The target is an ASCH domain-containing protein.

Target sequence: MINILLSVRRPFSGKILSGEKKWELRKNAPRLNKGDSVTLWLYESGKDGKRAIIGKCRLVVTASLYLYPPKGISELAIKNACVTEEHLRNYLPCYVWGVQDPVRISTVPLSDIGLTRPPQSWQYISPAQAAILERRIA

Starting binder: GKTYDVPLDLTFVDGNKYIFEAEIIPLGKGKPNKVYYALYDAKTGKELSKKEQEAVVKKYKKFFDSIEKFPNDQ

Folding the sequences together gives this model.
């Protein structure tokens, strides 16, 4: 069981939780091992955001997007990542994080899991930290 | 209309890795896309058998559905 805390700004945080955004784009990808499950806990960052953990989803696949992707892959990335062509062009090369099964939760401040600041992009969290978050859903 | 090339180096969370290459041909509104694809074992580089490729697509159906249904879900 792997748990990841992921910083996401509006409107992308809401688009993940609605299921509209199926591909999250990042500059790296977590290490995936056989038999693992991966939960992504979403921290809504930014001055317009909740500045708290607002939900979760499952990571199911990663893929590489190279600097000059063919038009077909670019169009899929634009649609599934809910970004503009210009945003994608300026962010490449990157990784797709394919996400599924989003769940909204009541907001949880970082202090509840012993953190004073969010990750710049993402970080692993401990089983004990994840257990606190799971109890908020129950 | 338009064809789409989709080359992806896939790492699924269960540890399975593939090279996925597809040509996606939209057939118009309300029609499923025509998809020509190949899956390769990422470690050996060998193309999977037809039976094996069908099993992979079925195993990860939600992911491959998102590729195959675009752009026909508009």
């Amino acid at each position: 069981m792997i748990n990841i805390l992921l910083s996401v700004r509006r409107p992308f945080s809401g688009k993940i939780l609605s299921g509209e955004k199926k591909w999250e784009l990042r500059k790296n990808a977590p290490r995936l091992n056989k038999g693992d499950s991966v939960t992504l806990w979403l921290y809504e960052s930014g001055k317009d955001g909740k500045r708290a953990i607002i939900g979760k989803c499952r990571l199911v696949v990663t893929a590489s997007l190279y600097l000059y992707p063919p038009k077909g892959i670019s169009e899929l990335a634009i649609k599934n990542a809910c970004v503009t062509e210009e945003h994608l062009r300026n962010y490449l090369p990157c990784y797709v994080w394919g996400v599924q099964d989003p769940v909204r939760i009541s907001t949880v401040p970082l202090s509840d899991i012993g953190l004073t600041r969010p990750p710049q992009s993402w970080q692993y969290i401990s089983p004990a930290q994840a257990a606190i978050l799971e109890r908020r859903i129950a | 209309g338009k064809t789409y090339d989709v080359p992806l180096d896939l790492t699924f969370v269960d540890g399975n890795k593939y090279i996925f290459e597809a040509e996606i041909i939209p057939l118009g509104k309300g029609k499923p896309n025509k998809v020509y694809y190949a899956l390769y074992d990422a470690k050996t580089g060998k193309e999977l058998s037809k039976k094996e490729q069908e099993a992979v697509v079925k195993k990860y159906k939600k992911f491959f559905d998102s590729i195959e249904k675009f752009p026909n879900d508009q």

Every structure and binding outcome here comes from computational prediction rather than measurement.

Does the binder bind the target better with Ser66Thr and Asp73Asn? Ser66, in the binder's second helix, grazes the target's Lys22, Trp23, Leu76 and Asn80, while its loop residue Asp73 makes no lasting contact.

No, predicted binding is far worse, and the starting design remains the current lead. Thr66 rests against target Lys22 and forms a backbone hydrogen bond with Asn80, but the binder's Lys2 and Tyr4 lose contact with target Lys71 and Gly72. Neither mutation can be blamed alone.

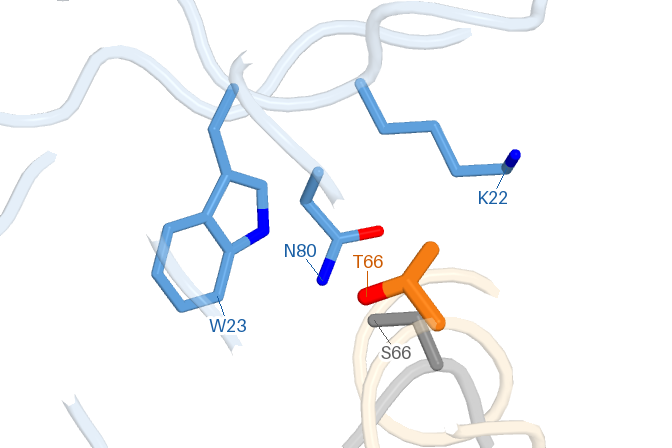
Ser66Thr beside target Lys22, Trp23 and Asn80, with the old side chain gray, the new one orange and target residues blue. Dashes in these pictures mark polar contacts in a single prediction; the description keeps to bonds found in a majority of the models.

Is a variant pairing Ser66Thr with Glu54Asp worse at binding than the current lead? Binder Ser66 has only those light contacts, and Glu54, in the first helix, has no steady partner.

No, it is predicted to be better, and both mutations carry forward. Thr66 again meets target Lys22 and Asn80, and now also nestles against Trp23 and hydrogen-bonds to it. Threonine adds a methyl group while keeping serine's hydroxyl, which plausibly suits this partly aromatic, partly polar patch. Still, the same mutation appears in the first step's setback, so its companion seems to matter.

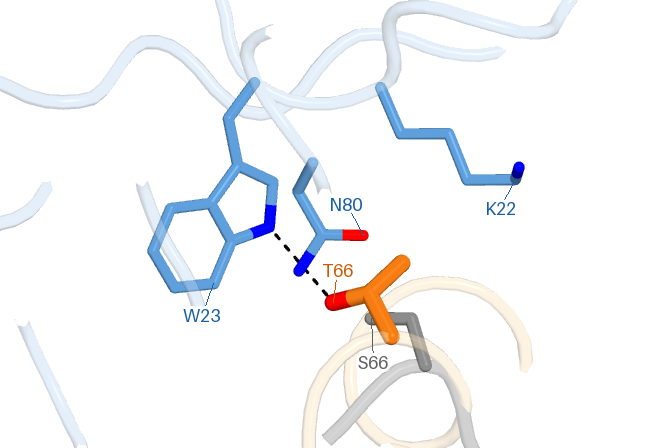
Ser66Thr with target Lys22, Trp23 and Asn80.

Do Asp14Trp and Phe70Gln affect how the binder binds? Both sit in binder loops. Asp14 brushes the target's Asn33, Lys34 and Gly35, and Phe70 lies against its Glu75, Leu76 and Lys79.

They seem to: predicted binding weakens sharply. The variant cannot be placed reliably on the target, so there are no new contacts to read. Losing an aromatic ring from the target's helix could be responsible, as could the bulky tryptophan.

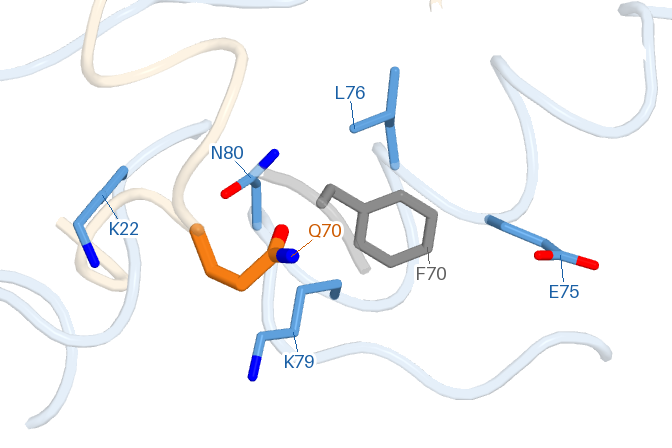
Phe70Gln laid onto the earlier design's pose, near target Glu75, Leu76 and Lys79.

Does binding improve with Tyr4Asn and Phe70Asp? Tyr4, on the binder's first strand, leans on target Gly72, while Phe70 covers Glu75, Leu76 and Lys79 of the target's helix.

No, the prediction is far worse. Asn4 finds no stable partner, Asp70 keeps only target Lys79, and the binder's Val6 and Pro7 lose contacts too. Small polar side chains probably cannot cover this surface as the two rings do.

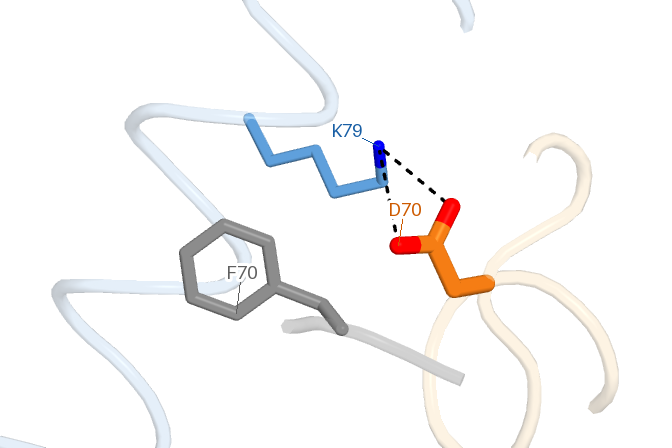
Phe70Asp beside target Lys79, with the old binder laid onto the new pose.

Is the Glu52Lys and Glu68Phe variant a poorer binder than the current lead? These glutamates sit in the binder's first and second helices respectively, and neither holds a steady contact with the target.

No, it is predicted to bind better, and it becomes the current lead. Neither new side chain engages the target, so the contacts do not explain the gain. The binder becomes less negative overall, which might help indirectly.

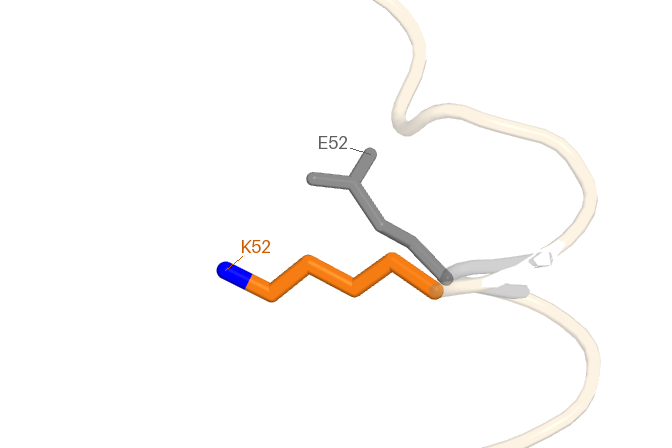
Glu52Lys, with no target residue close enough to draw.

Do Tyr4Val and Val6Lys make a difference? On the current lead's first strand, Tyr4 contacts target Gly72 and Glu75, and Val6 sits against target Ile73 and Leu76.

They seem to: modelled binding weakens. Val4 only skims target Pro70, Lys6 meets target Leu67 instead, and the binder's Pro7 and Leu8 let go of target Ile73. A charged lysine is probably a poor match for this greasy patch, though the missing tyrosine ring may matter too.

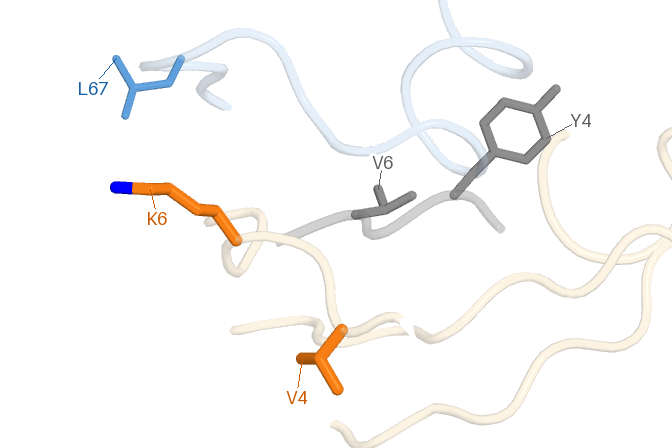
Val6Lys and Tyr4Val with target Leu67, the old binder laid onto the new pose.

Does the binder do better with Pro7Tyr and Asp9Glu? Further along the same strand, Pro7 rests on target Pro70 and Ile73, and Asp9 hydrogen-bonds to target Tyr66.

No, predicted binding is about the same, so the current lead stays. Glu9 keeps the hydrogen bond, presumably because it offers the same carboxylate on a longer arm. Tyr7 makes only glancing contact with target Ile73, which suggests that proline's snug fit is not essential.

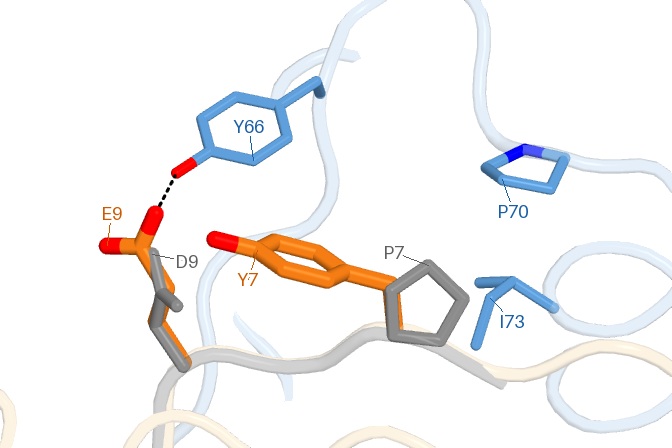
Asp9Glu and Pro7Tyr with target Tyr66, Pro70 and Ile73.

Is binding worse with Asp5Glu and Gly15Tyr? Asp5, on the binder's first strand, lightly touches target Pro70, Gly72 and Ile73. Gly15, on its second strand, just reaches target Leu32, Asn33 and Lys34.

Yes, it is predicted to be far worse, and no dependable model of the complex emerges. Glycine fits tight spaces and unusual backbone angles, so a tyrosine there may disturb the fold, but its effect cannot be separated from that of Asp5Glu.

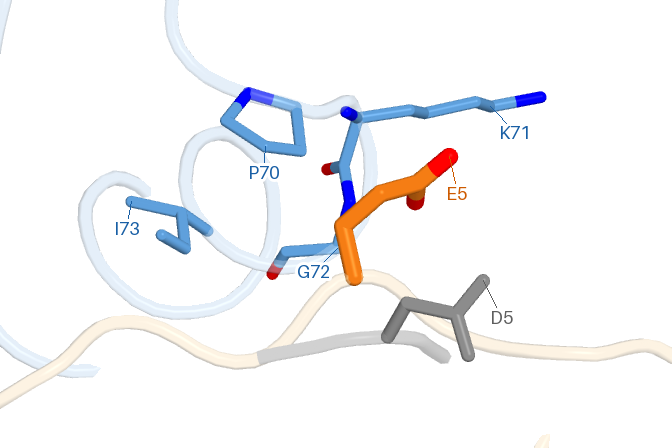
Asp5Glu laid onto the earlier design's pose, near target Pro70, Lys71, Gly72 and Ile73.

Do Asp5Phe and Thr66Phe change binding? Binder Asp5 sits loosely by target Pro70, Gly72 and Ile73, while Thr66 touches target Lys22 and hydrogen-bonds with Trp23 and Asn80.

Apparently so: computed binding weakens. Phe5 is as loosely engaged as the aspartate. Phe66 still reaches target Lys22 but loses both hydrogen bonds, and binder Tyr4 parts from target Glu75. A small hydroxyl-bearing side chain probably serves position 66 better than a large ring.

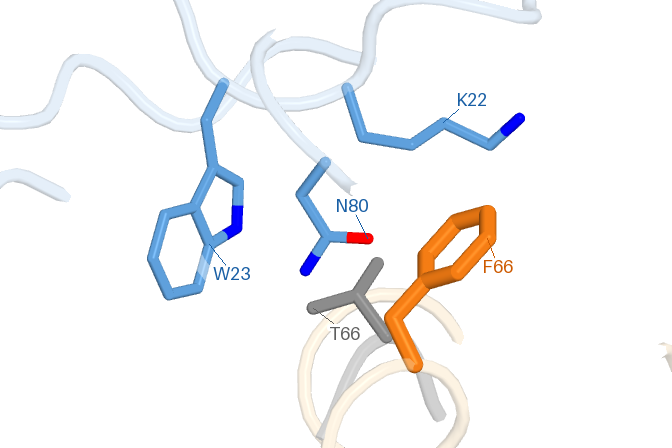
Thr66Phe beside target Lys22, Trp23 and Asn80.

Does the binder hold on better with Asp9Trp and Val13Arg? Its Asp9 hydrogen-bonds to target Tyr66. Val13, in the loop after the first strand, tucks against target Ser37, Val38 and Val60 and pairs its backbone with Val60.

No, predicted binding is far worse. Trp9 trades the Tyr66 bond for a backbone bond with target Ser64. Arg13 holds on to target Val60 but loses Ser37 and Val38 and lands near the target's Arg58. Lost packing and repulsion between the two positive charges are both plausible costs.

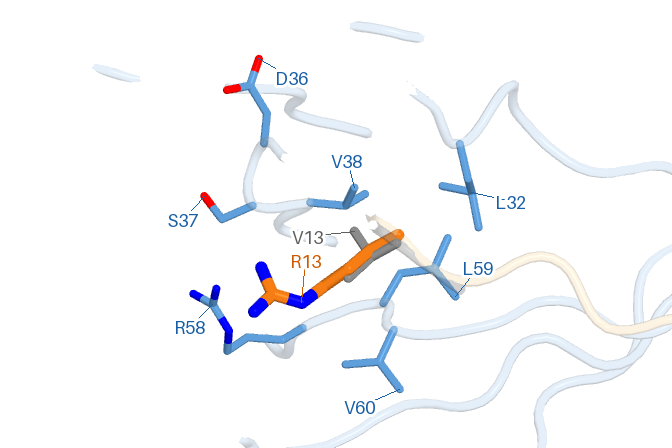
Val13Arg among target residues including Ser37, Val38, Arg58 and Val60.

Is the Asp9Glu and Thr66Val variant worse than the current lead? Both binder residues make hydrogen bonds, Asp9 with target Tyr66 and Thr66 with target Trp23 and Asn80.

Yes, it is predicted to be far worse. Val66 lies against target Lys22 and Trp23 without either bond, and Glu9 swaps target Tyr66 for Ser64's backbone. The binder's Tyr4 and Val6 also lose contacts with the target's helix. Valine is shaped like threonine but lacks its hydroxyl, and Asp9Glu is tolerated alongside Pro7Tyr, so suspicion falls on the missing hydroxyl.

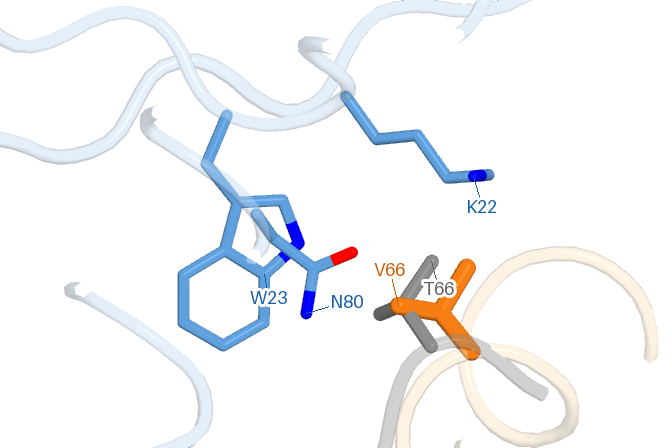
Thr66Val beside target Lys22, Trp23 and Asn80.

Does Asp9Glu affect binding when paired with Lys62Leu? Binder Asp9 bonds to target Tyr66, while Lys62, in the second helix, lies along target Gln100 and forms a salt bridge with Asp101.

The pair seems to: predicted binding weakens. Leu62 keeps the Gln100 contact but cannot form the bridge, and Glu9 loses its hydrogen bond. Binder Tyr4 and Val6 again give up contacts with the target's helix. Those losses may matter, or leucine may sit poorly among polar neighbors.

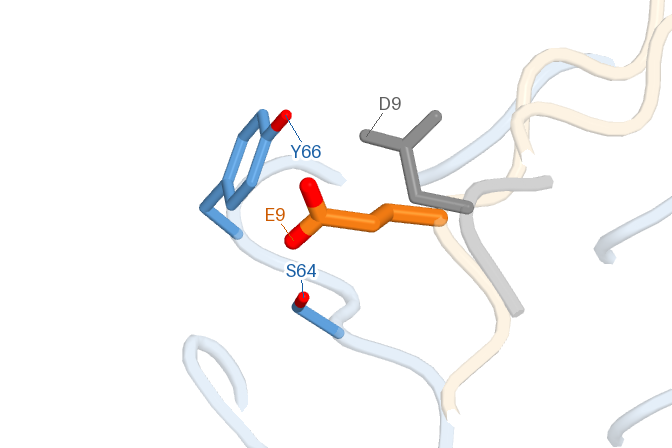
Asp9Glu with target Ser64 and Tyr66.

Is binding any better with Asp14Asn and Ile67Arg? The binder's Asp14 skirts the target loop from Asn33 to Gly35, and its second-helix Ile67 fits against target Trp23 and Leu76.

No, the modelled result is far worse. Asn14 stays at the fringe, while Arg67 has no lasting target contact. Binder Ile24 and Phe68 now meet target Leu76, and Val6 leaves it. The likelier culprit is the long, charged arginine replacing a hydrophobic side chain between two nonpolar partners.

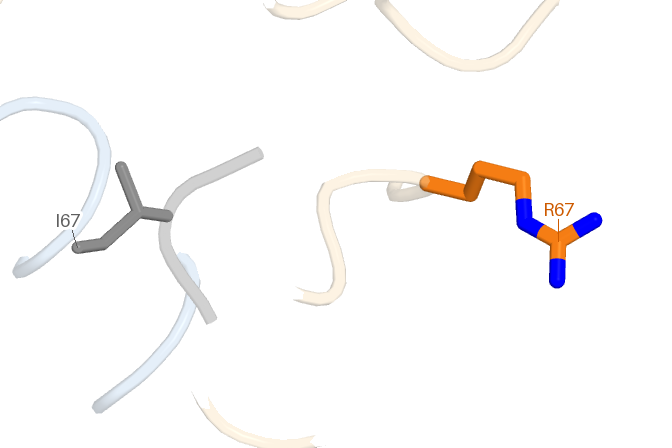
Ile67Arg, with the old binder laid onto the new pose and no target residue near enough to draw.

Does the binder fare worse with Val6Leu and Phe63Leu? Its first-strand Val6 touches target Ile73 and Leu76, and its second-helix Phe63 spans target Trp23 and Val61.

Yes, predicted binding is far worse. Leu63 keeps only Val61. Leu6 reaches target Trp23, Ser74 and Leu76 but leaves Ile73, and binder Pro7 comes away from target Pro70 and Ile73. Both mutations preserve hydrophobic character, so size and shape appear to matter at one or both positions.

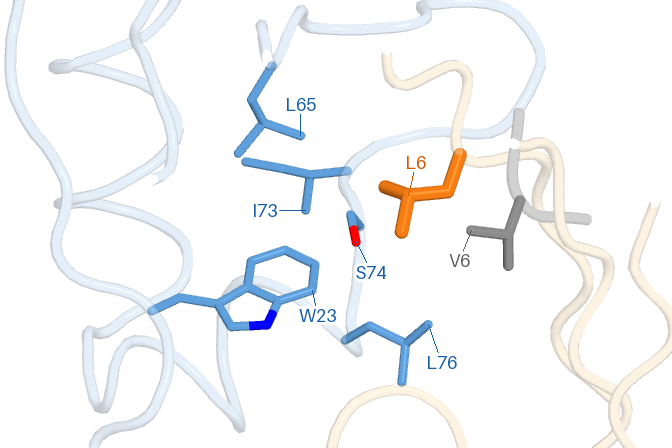
Val6Leu among target Trp23, Leu65, Ile73, Ser74 and Leu76.

Do Tyr60Phe and Lys62Glu affect binding? Tyr60, in a binder loop, only brushes target Val60, while Lys62 has its contact with target Gln100 and its salt bridge to Asp101.

They don't appear to: the prediction is about the same, and the current lead is kept. Phe60 remains peripheral, and Glu62 still lies along Gln100 despite the like charge of Asp101 nearby. The salt bridge therefore seems dispensable, and its loss is an unlikely explanation for the Lys62Leu step.

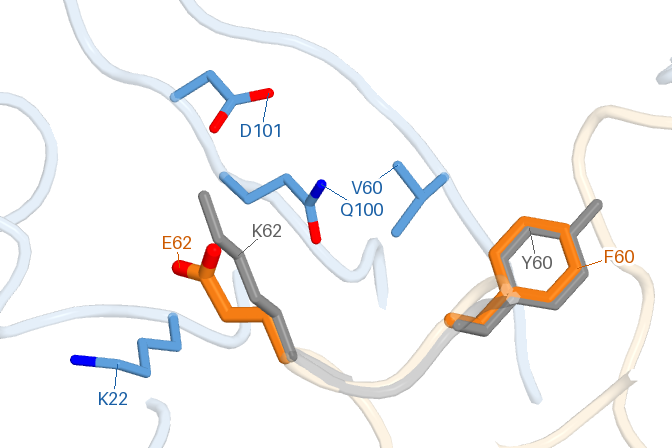
Lys62Glu and Tyr60Phe with target Lys22, Val60, Gln100 and Asp101.

Does the binder bind better with Pro7Leu and Val13Gly? Its Pro7 sits on target Pro70 and Ile73, and its Val13 fills the space by target Ser37, Val38 and Val60.

No, computed binding is far worse. Leu7 has no steady partner, and Gly13 retains only the backbone bond to Val60. Binder Val6, Phe63 and Thr66 also shed contacts. Since proline can be replaced in the Pro7Tyr step, the missing valine side chain is the stronger suspect, though leucine need not behave like tyrosine.

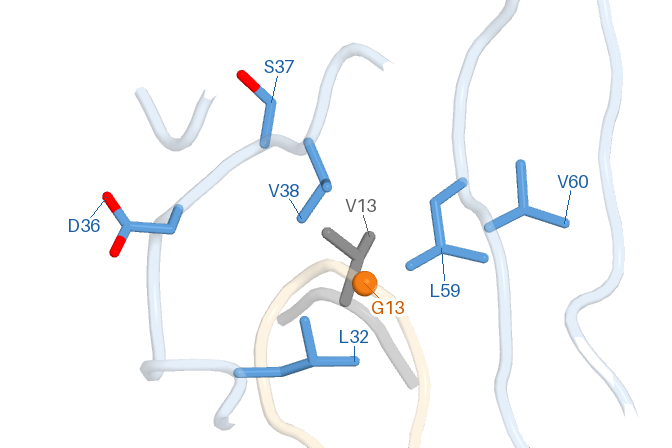
Val13Gly among target residues including Ser37, Val38 and Val60.

Is the Asp14Ala and Ile67Trp variant worse than the current lead? Binder Asp14 has only faint contact with target Asn33, Lys34 and Gly35, whereas Ile67 presses against target Trp23 and Leu76.

Yes, it is predicted to be far worse, with no trustworthy placement on the target. Tryptophan may be too large for isoleucine's spot. However, every variant that replaces Asp14 also does badly, always alongside another mutation, so a role for that aspartate remains possible.

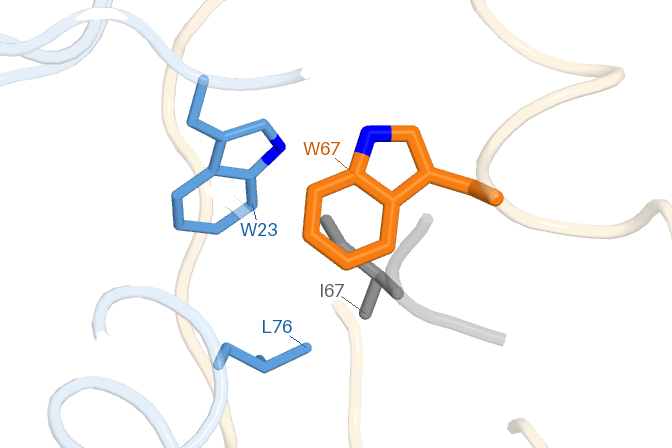
Ile67Trp laid onto the earlier design's pose, beside target Trp23 and Leu76.

The best design overall comes from the fifth step and carries Glu52Lys, Glu54Asp, Ser66Thr and Glu68Phe. It is predicted to bind far better than the starting design, with a confidently modelled interface. Of its four new residues, only Thr66 steadily touches the target, so contacts give an incomplete account of the gain.

Final binder: GKTYDVPLDLTFVDGNKYIFEAEIIPLGKGKPNKVYYALYDAKTGKELSKKKQDAVVKKYKKFFDTIFKFPNDQ

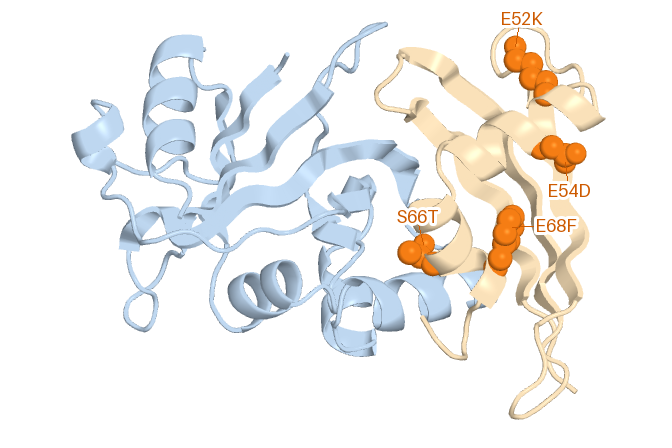
The whole final complex, with the target pale blue, the binder pale orange and the side chains that differ from the start as orange spheres.

For this target, the predictions favor a binder that pairs its backbone with the target's strand, through binder Thr11 and Val13 to target Thr62 and Val60, and surrounds that pairing with well-fitted nonpolar side chains. Position 13 suits a compact hydrophobic residue such as valine, while the binder's Leu10, Phe12 and Phe63 gather around target Val61. Over the target's helix and Trp23, the favored binder has aromatic rings at positions 4, 63 and 70 and branched aliphatic side chains at 6 and 67. Position 66 does best with threonine, which can both pack and hydrogen-bond near target Trp23.

Binder positions 7, 9, 60 and 62 appear to tolerate some changes, including a charge reversal at 62. Because the mutations come in pairs, individual blame is inferred, but the predictions argue against putting charge at 6, 13 or 67, stripping away the aromatic rings or the side chain at 13, and losing the hydroxyl at 66. They also favor keeping the existing hydrophobic shapes, since even one nonpolar side chain may not stand in for another.